# Designing a minibinder for an RloB domain-containing protein

The target is an RloB domain-containing protein, or possibly one domain of it. Its site combines a beta strand open to backbone pairing with a largely hydrophobic surface formed by nearby helices and loops.

Target sequence: MSCHDVRDKAIDPFDIAVCLIDVDTHAKLKEALALAARNEISVVVSNLKFEVWLLWHVVESVTHFESKQLDRMMSEQKIFEKEKSLSPKFPVENYKRACQIARRADPKLGPGEIGPNSSTGMPWLIDILTSK

Starting binder, 70 residues: NVEEEGEELVEKSSVLSFLRALANRVRYRIIDGRLTVIFRIEDKETGKSLDIYAIKESDGTHLLLIRFYN

Computed backbone of the complex, before any changes:
Amino acid sequence: MSCHDVRDKAIDPFDIAVCLIDVDTHAKLKEALALAARNEISVVVSNLKFEVWLLWHVVESVTHFESKQLDRMMSEQKIFEKEKSLSPKFPVENYKRACQIARRADPKLGPGEIGPNSSTGMPWLIDILTSK
Amino acid sequence: NVEEEGEELVEKSSVLSFLRALANRVRYRIIDGRLTVIFRIEDKETGKSLDIYAIKESDGTHLLLIRFYN
């Protein structure tokens, strides 16, 4: 059940295929990265998880997080509502600041790479979405 | 680069719409047995655009397929 299998069967050729993967919950992450590389799928890895990128929209702390600590900070910042939907007040327009913080955490983190806790490869994806 | 939109709220940007959808862990609709969501992001200055298809794998993994148009 890989991203490659769905890509091959579902949709015509694309220029870029991207998977988002969290370190916290992914068994055999390095094997998944190797498979993705062989199939030309770019992987955005977030350590521990994607929520660190969301948190960096509202805080500047670059530090090591345990998973429960990260969940607690997400709750304290009220990023998600009780029903797990993103708060309407979440400042998604701060994504450029979040990218600056992510680059400060790991300036060289690119697709298919695992960075330290905490880090995310989201700036690379943002560059793709905003490039000419 | 940043100055194109950095001085104020950019709620009309398709980048922001996509990022909000992604952050909200987009609940993709299944169309004809496949889950496909299309976002189009346009650069009005260059005329270039891109389309994003989002596919949810059975294990919950998100796959983004991106096609550029010039």

At the start, binder strand 4 pairs with the target between D15 and L20, while binder helix 2 lies against target residues including F50, V92 and Y95. All structures and outcomes here come from computation rather than experiment.

## Trial 1

Problem: True or false: T61M/L64I is predicted to cost the binder some of its binding to the target.

Solution: False; predicted binding is retained. On binder strand 4, T61 only grazes the target, whereas M61 rests against target C3, I21 and H26. Binder position 64 keeps its backbone hydrogen bonding with target V18 and trades target L125 for L20. The altered packing brings no net benefit, so the starting design remains the running best.

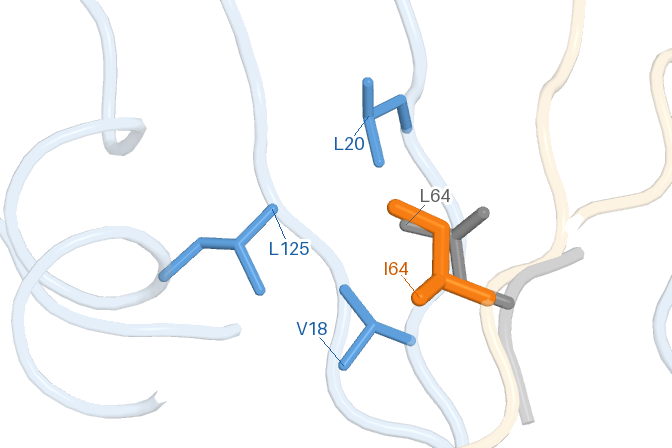
L64I beside target V18, L20 and L125, with the old side chain gray, the new one orange and target residues blue. Only one of the repeated predictions is pictured each time, with dashes for its possible hydrogen bonds; the description keeps to bonds found in a majority of the models.

## Trial 2

Problem: What happens to binding when the binder carries V26R/E57L?

Solution: Binding is predicted to improve. On binder strand 1, V26 has no stable partner, but R26 reaches target K84. On strand 3, L57 keeps the glutamate's contact with target S2 and adds C3. Binder L35 also meets target F14. Arginine's reach and leucine's nonpolar surface may both help, though their effects are not separated. Both mutations enter the running best.

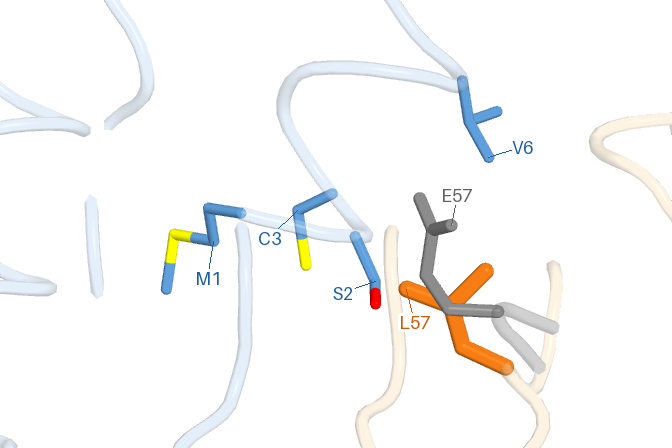
E57L beside target M1, S2, C3 and V6.

## Trial 3

Problem: What is V15K/L63E likely to do to binding?

Solution: It is expected to diminish it greatly. In the running best, binder V15 on helix 2 touches target T130, and L63 on strand 4 touches target V6. The variant cannot be placed reliably on the target, so its contacts are unknown. Burying a charge in place of either nonpolar side chain could be costly. Neither mutation is kept.

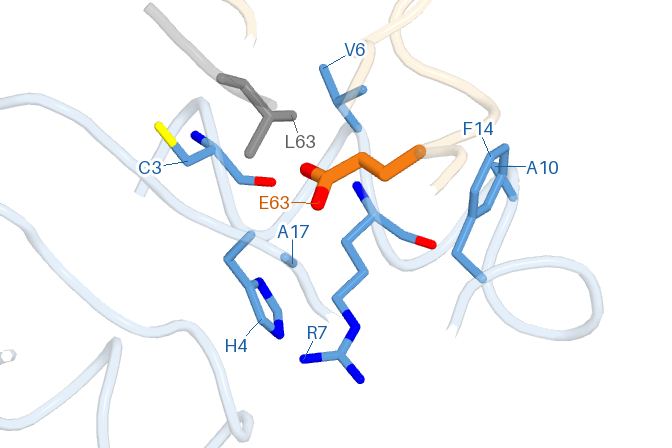
L63E, with the variant laid onto the earlier pose, near target C3, V6, R7 and F14.

## Trial 4

Problem: True or false: L57F/F68A would weaken predicted binding.

Solution: False; predicted binding holds. Binder F57 meets target S2 and C3, as leucine does. On strand 4, binder F68 hydrogen-bonds through its backbone to target D15 and lies against D15, I16 and I128, while A68 merely brushes D15. Binder L35 also leaves target F14. Either these contacts matter little or F57 offsets their loss. The running best is unchanged.

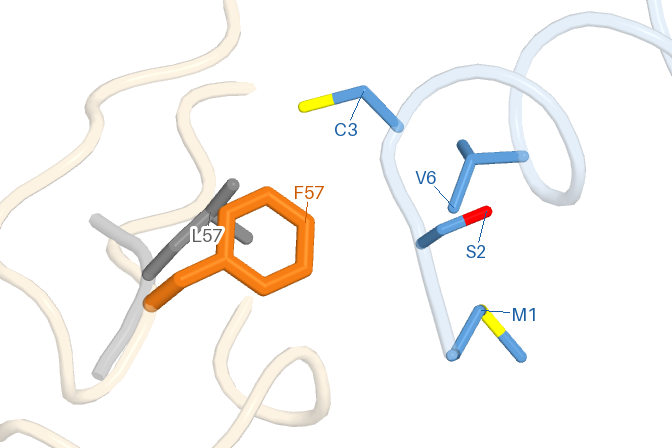
L57F beside target M1, S2, C3 and V6.

## Trial 5

Problem: What happens to binding when the binder carries L16F/R20K?

Solution: Modelled binding deteriorates. On binder helix 2, F16 keeps leucine's target partners V92, E93 and Y95. Binder K20 touches target L86 and V92 but lacks arginine's hydrogen bonds to the backbone of target S87 and F90. Binder R26 and R67 also lose their contacts with target K84 and P13, respectively. The missing hydrogen bonds or the bulkier ring could be responsible, and both mutations are dropped.

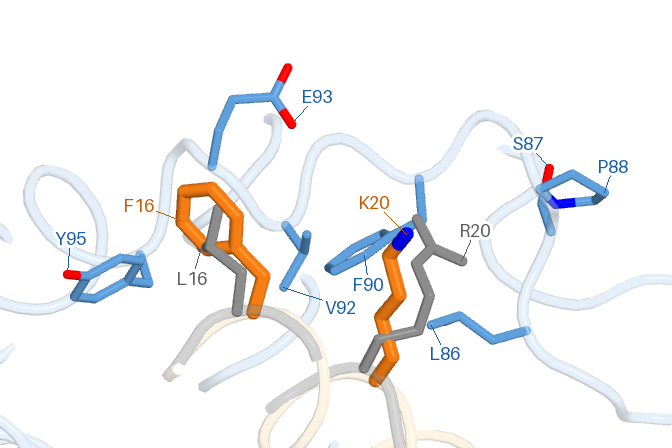
L16F/R20K among target L86, S87, F90, V92, E93 and Y95.

## Trial 6

Problem: What is L16F alone likely to do to binding?

Solution: It is predicted to diminish it, so the ring is unfavorable even without R20K. Binder F16 still meets target V92, E93 and Y95. Its helix neighbors gain some packing, while binder R26 loses target K84. The rigid ring may fit less comfortably than leucine, but the contacts do not clearly explain the decline. The running best keeps L16.

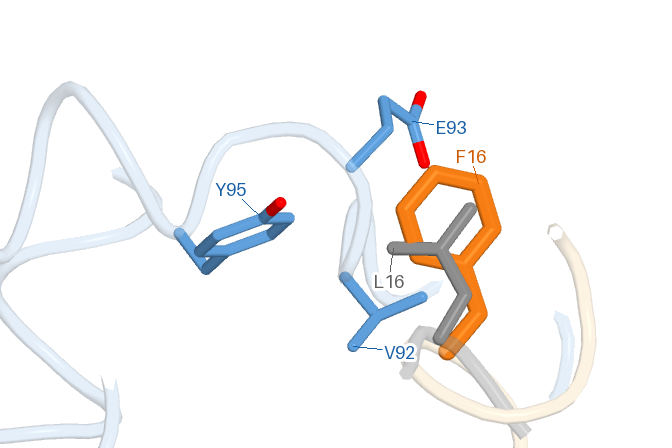
L16F beside target V92, E93 and Y95.

## Trial 7

Problem: True or false: L19R/L63F is expected to cost the binder some binding.

Solution: True; the predicted loss is large. Binder L19 on helix 2 sits against target Y95 and I126, and binder L63 against target V6. No dependable bound arrangement emerges for the variant. A charge on the hydrophobic patch or crowding beside the paired strands could explain this. Both leucines stay.

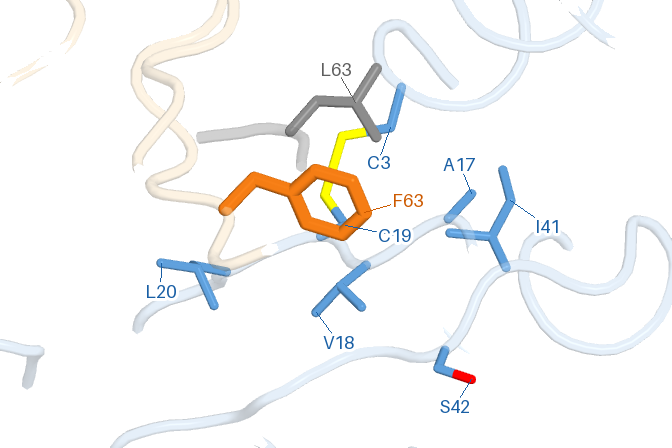
L63F, with the variant laid onto the earlier pose, near target C3, A17, C19 and I41.

## Trial 8

Problem: What happens to binding with L22Y/L65F?

Solution: Computed binding deteriorates. On helix 2, binder Y22 retains leucine's target partners L20 and F50, and on strand 4, F65 retains target F14 and A17. Helix 2 gains packing elsewhere, but binder L50 loses target L129. The larger rings may disturb the fit, although the contacts offer no clear cause. The pair is set aside.

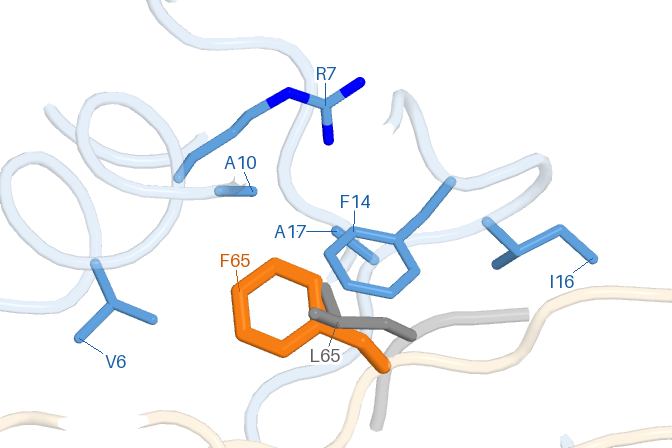
L65F near target V6, R7, F14 and A17.

## Trial 9

Problem: What is G60S likely to do to binding?

Solution: It is predicted to enhance it. Binder G60 on strand 4 makes no lasting target contact. S60 pairs its backbone with target D22, nestles against that residue and hydrogen-bonds to target T25. Serine is less flexible than glycine and carries a hydroxyl, so it plausibly steadies a longer strand pairing beside this polar spot. G60S joins the running best.

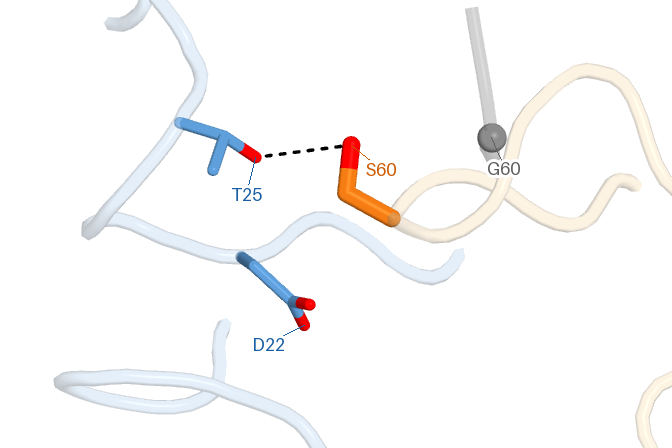
G60S beside target D22 and T25, with the old binder laid onto the new pose.

## Trial 10

Problem: True or false: L19D/L65Y would reduce predicted binding.

Solution: True; predicted binding falls sharply. Binder L19 rests on target Y95 and I126, whereas D19 scarcely reaches Y95. Binder Y65 keeps target F14 and A17 and adds packing and hydrogen bonds to the backbone of target V6 and R7. The likelier cause is a short, charged side chain facing a hydrophobic patch, consistent with the L19R variant, though neither trial isolates position 19. The running best stands.

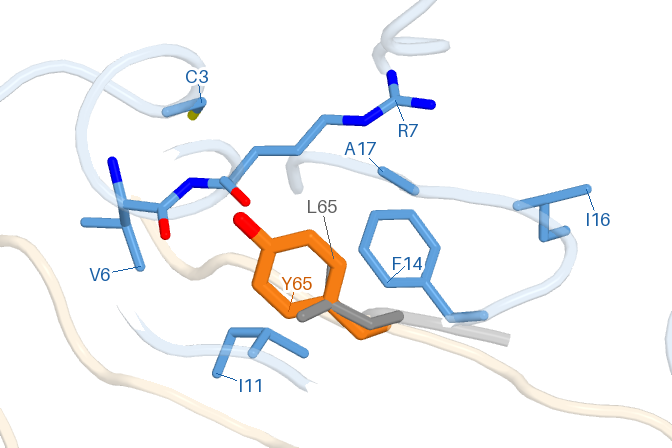
L65Y among target V6, R7, F14 and A17.

## Trial 11

Problem: What happens to binding when the binder carries E11R/L22R?

Solution: Predicted binding improves greatly, and the binder shifts on the target. On helix 1, binder E11 has no regular partner, but R11 forms a salt bridge with target E83 and backbone hydrogen bonds with target K84 and S85. Binder position 22 moves from target L20 and F50 to V92 and Y95, which binder L16 vacates. Binder S14 now touches target F50 and hydrogen-bonds to target E51.

Arginine may be ill suited to leucine's hydrophobic seat, encouraging a pose in which R11 can engage the target loop. Both mutations are carried forward.

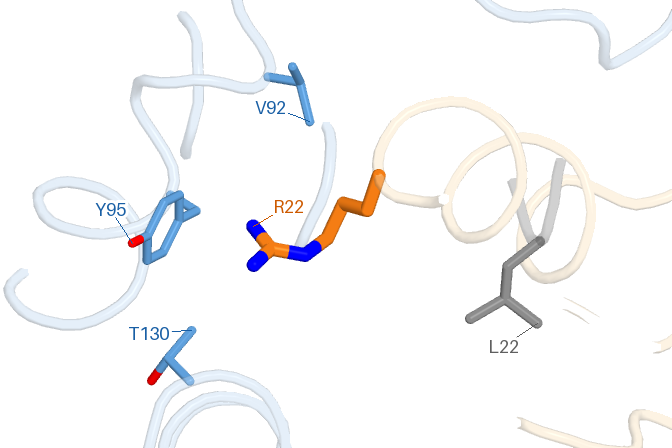
L22R near target V92, Y95 and T130, with the old binder laid onto the new pose.

## Trial 12

Problem: What is R20A likely to do to binding?

Solution: Likely nothing, according to the prediction. In the shifted pose, binder R20 only skims target S85 and L86, and A20 has no persistent contact. The arginine's earlier hydrogen bonds are already gone, so there is presumably little to lose. The running best retains R20.

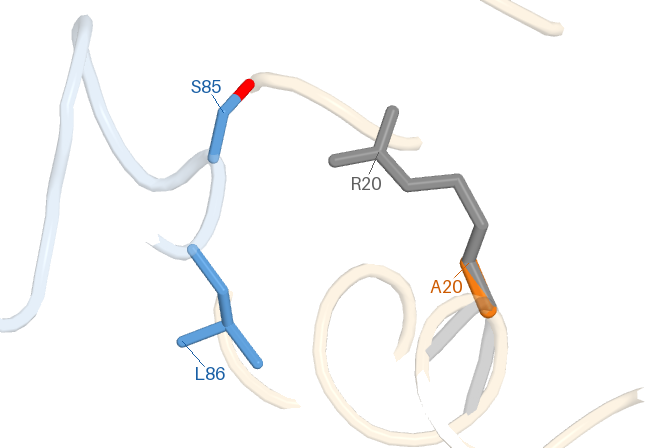
R20A beside target S85 and L86.

## Trial 13

Problem: True or false: R22L/T61I is predicted to cost the binder some binding.

Solution: True; modelled binding drops steeply. The pose shifts, returning binder L22 to target L20 and F50 and binder L16 to target V92 and E93. Binder R11, though still present, loses its bonds to target E83, K84 and S85. Binder I61 leans on target H26, which threonine only grazes. This suggests that R22 sustains the pose R11 needs, although T61I may contribute to the loss. Neither mutation is adopted.

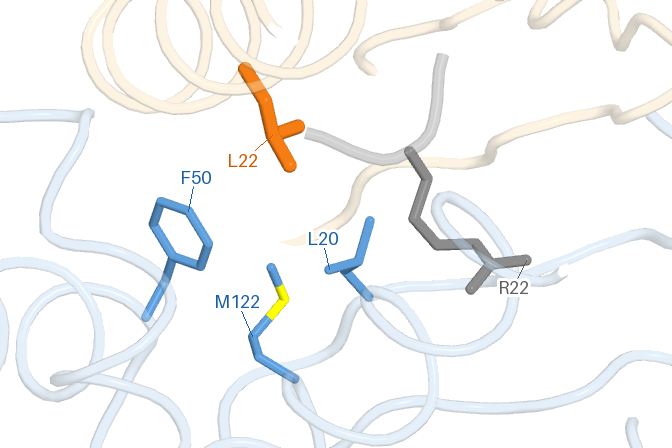
R22L near target L20, F50 and M122, with the old binder laid onto the new pose.

## Trial 14

Problem: What happens to binding with E7K/L50A?

Solution: Binding is expected to stay level. Binder position 7 on helix 1 has no steady partner with either charge. On strand 3, A50 gives up most of leucine's contact with target L129. Other contacts rearrange, and a new salt bridge from binder E45 to target K96 may help compensate. The running best does not change.

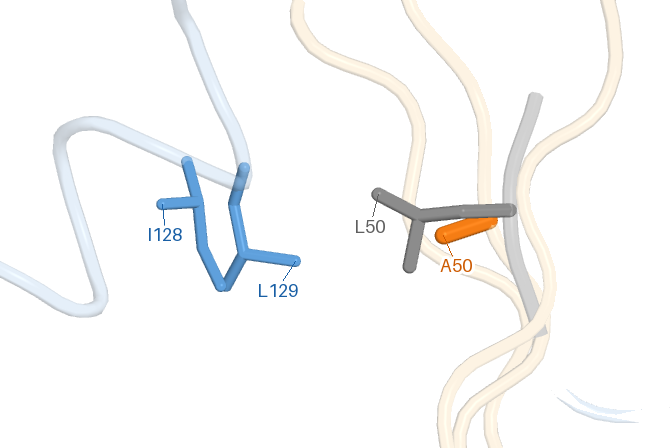
L50A beside target I128 and L129.

## Trial 15

Problem: What is R11K/R22L likely to do to binding?

Solution: It is predicted to diminish it severely. Binder K11 keeps the positive charge but none of arginine's bonds to target E83, K84 and S85. The pose shifts as binder L22 returns to target L20 and F50, and binder S14 loses target F50 and E51. Trial 13 shows a similar shift with R11 intact, so R22L is the shared suspect and lysine's own effect is uncertain. Both arginines stay.

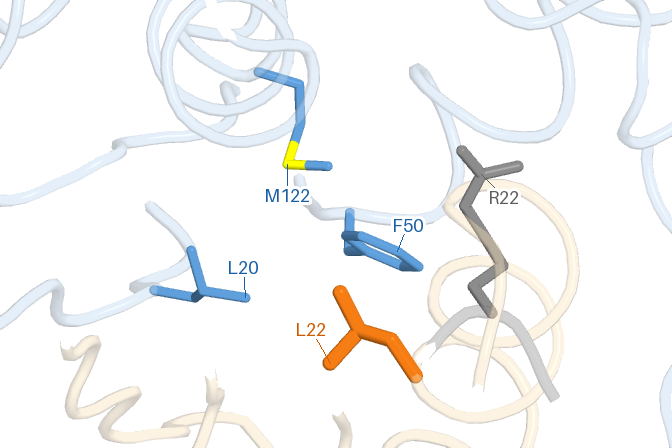
R22L beside target L20, F50 and M122, with the old binder superimposed on the new pose.

## Trial 16

Problem: True or false: Y53R would weaken predicted binding.

Solution: False; predicted binding is retained. On strand 3, binder Y53 lies against target F14. R53 instead touches target D12 and hydrogen-bonds to the backbone of D12 and P13. Aromatic packing appears to be exchanged for polar contacts of similar worth, and the mutation is not carried forward.

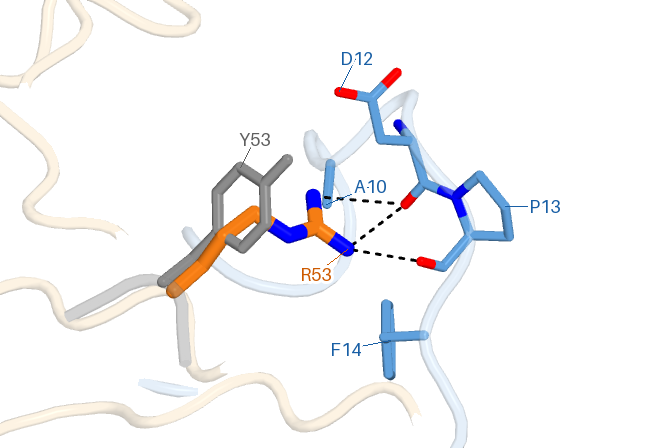
Y53R near target A10, D12, P13 and F14.

## What this target wants from a binder

The overall best design comes from trial 11 and carries E11R/L22R/V26R/E57L/G60S. Its interface is modelled with confidence, and its predicted binding is far better than that of the start.

Final sequence: NVEEEGEELVRKSSVLSFLRARANRRRYRIIDGRLTVIFRIEDKETGKSLDIYAIKLSDSTHLLLIRFYN

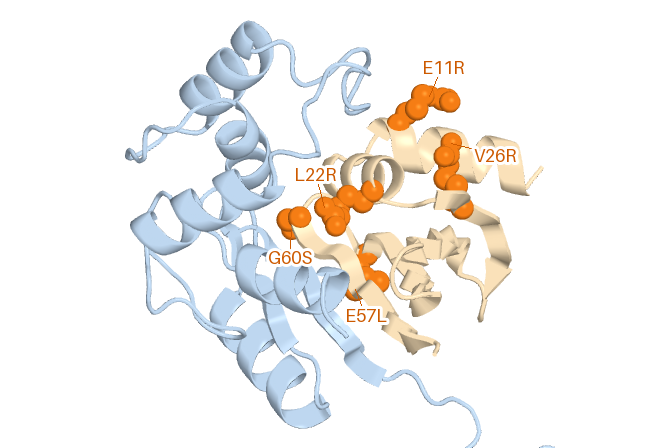
The whole final complex, with the target pale blue, the binder pale orange and side chains that differ from the start as orange spheres.

The predictions favor a binder strand paired along target D15 to D22, using the backbones of binder S60, H62, L64, I66 and F68. Serine in place of glycine at position 60 extends that pairing and is the only gain traced to a single mutation.

They also favor arginines at binder positions 11 and 22 together, the first engaging the target loop from E83 to S85 and the second lying on target V92 and Y95. In this pose, nonpolar binder V15 and F18 cover the hydrophobic surface around target F50, while the small, polar binder S14 bonds to target E51. Binder R26 and L57 help as a pair in the earlier pose, though neither is a steady contact in the final one. Binder positions 7, 20, 50 and 53 tolerate the mutations tried.

The predictions disfavor returning binder position 22 to leucine. In the earlier pose they also disfavor phenylalanine at 16, and variants with charges at 15, 19 or 63 or aromatic rings at 22, 63 or 65. Apart from L16F, these warnings rest on paired mutations, so each position's share remains an inference.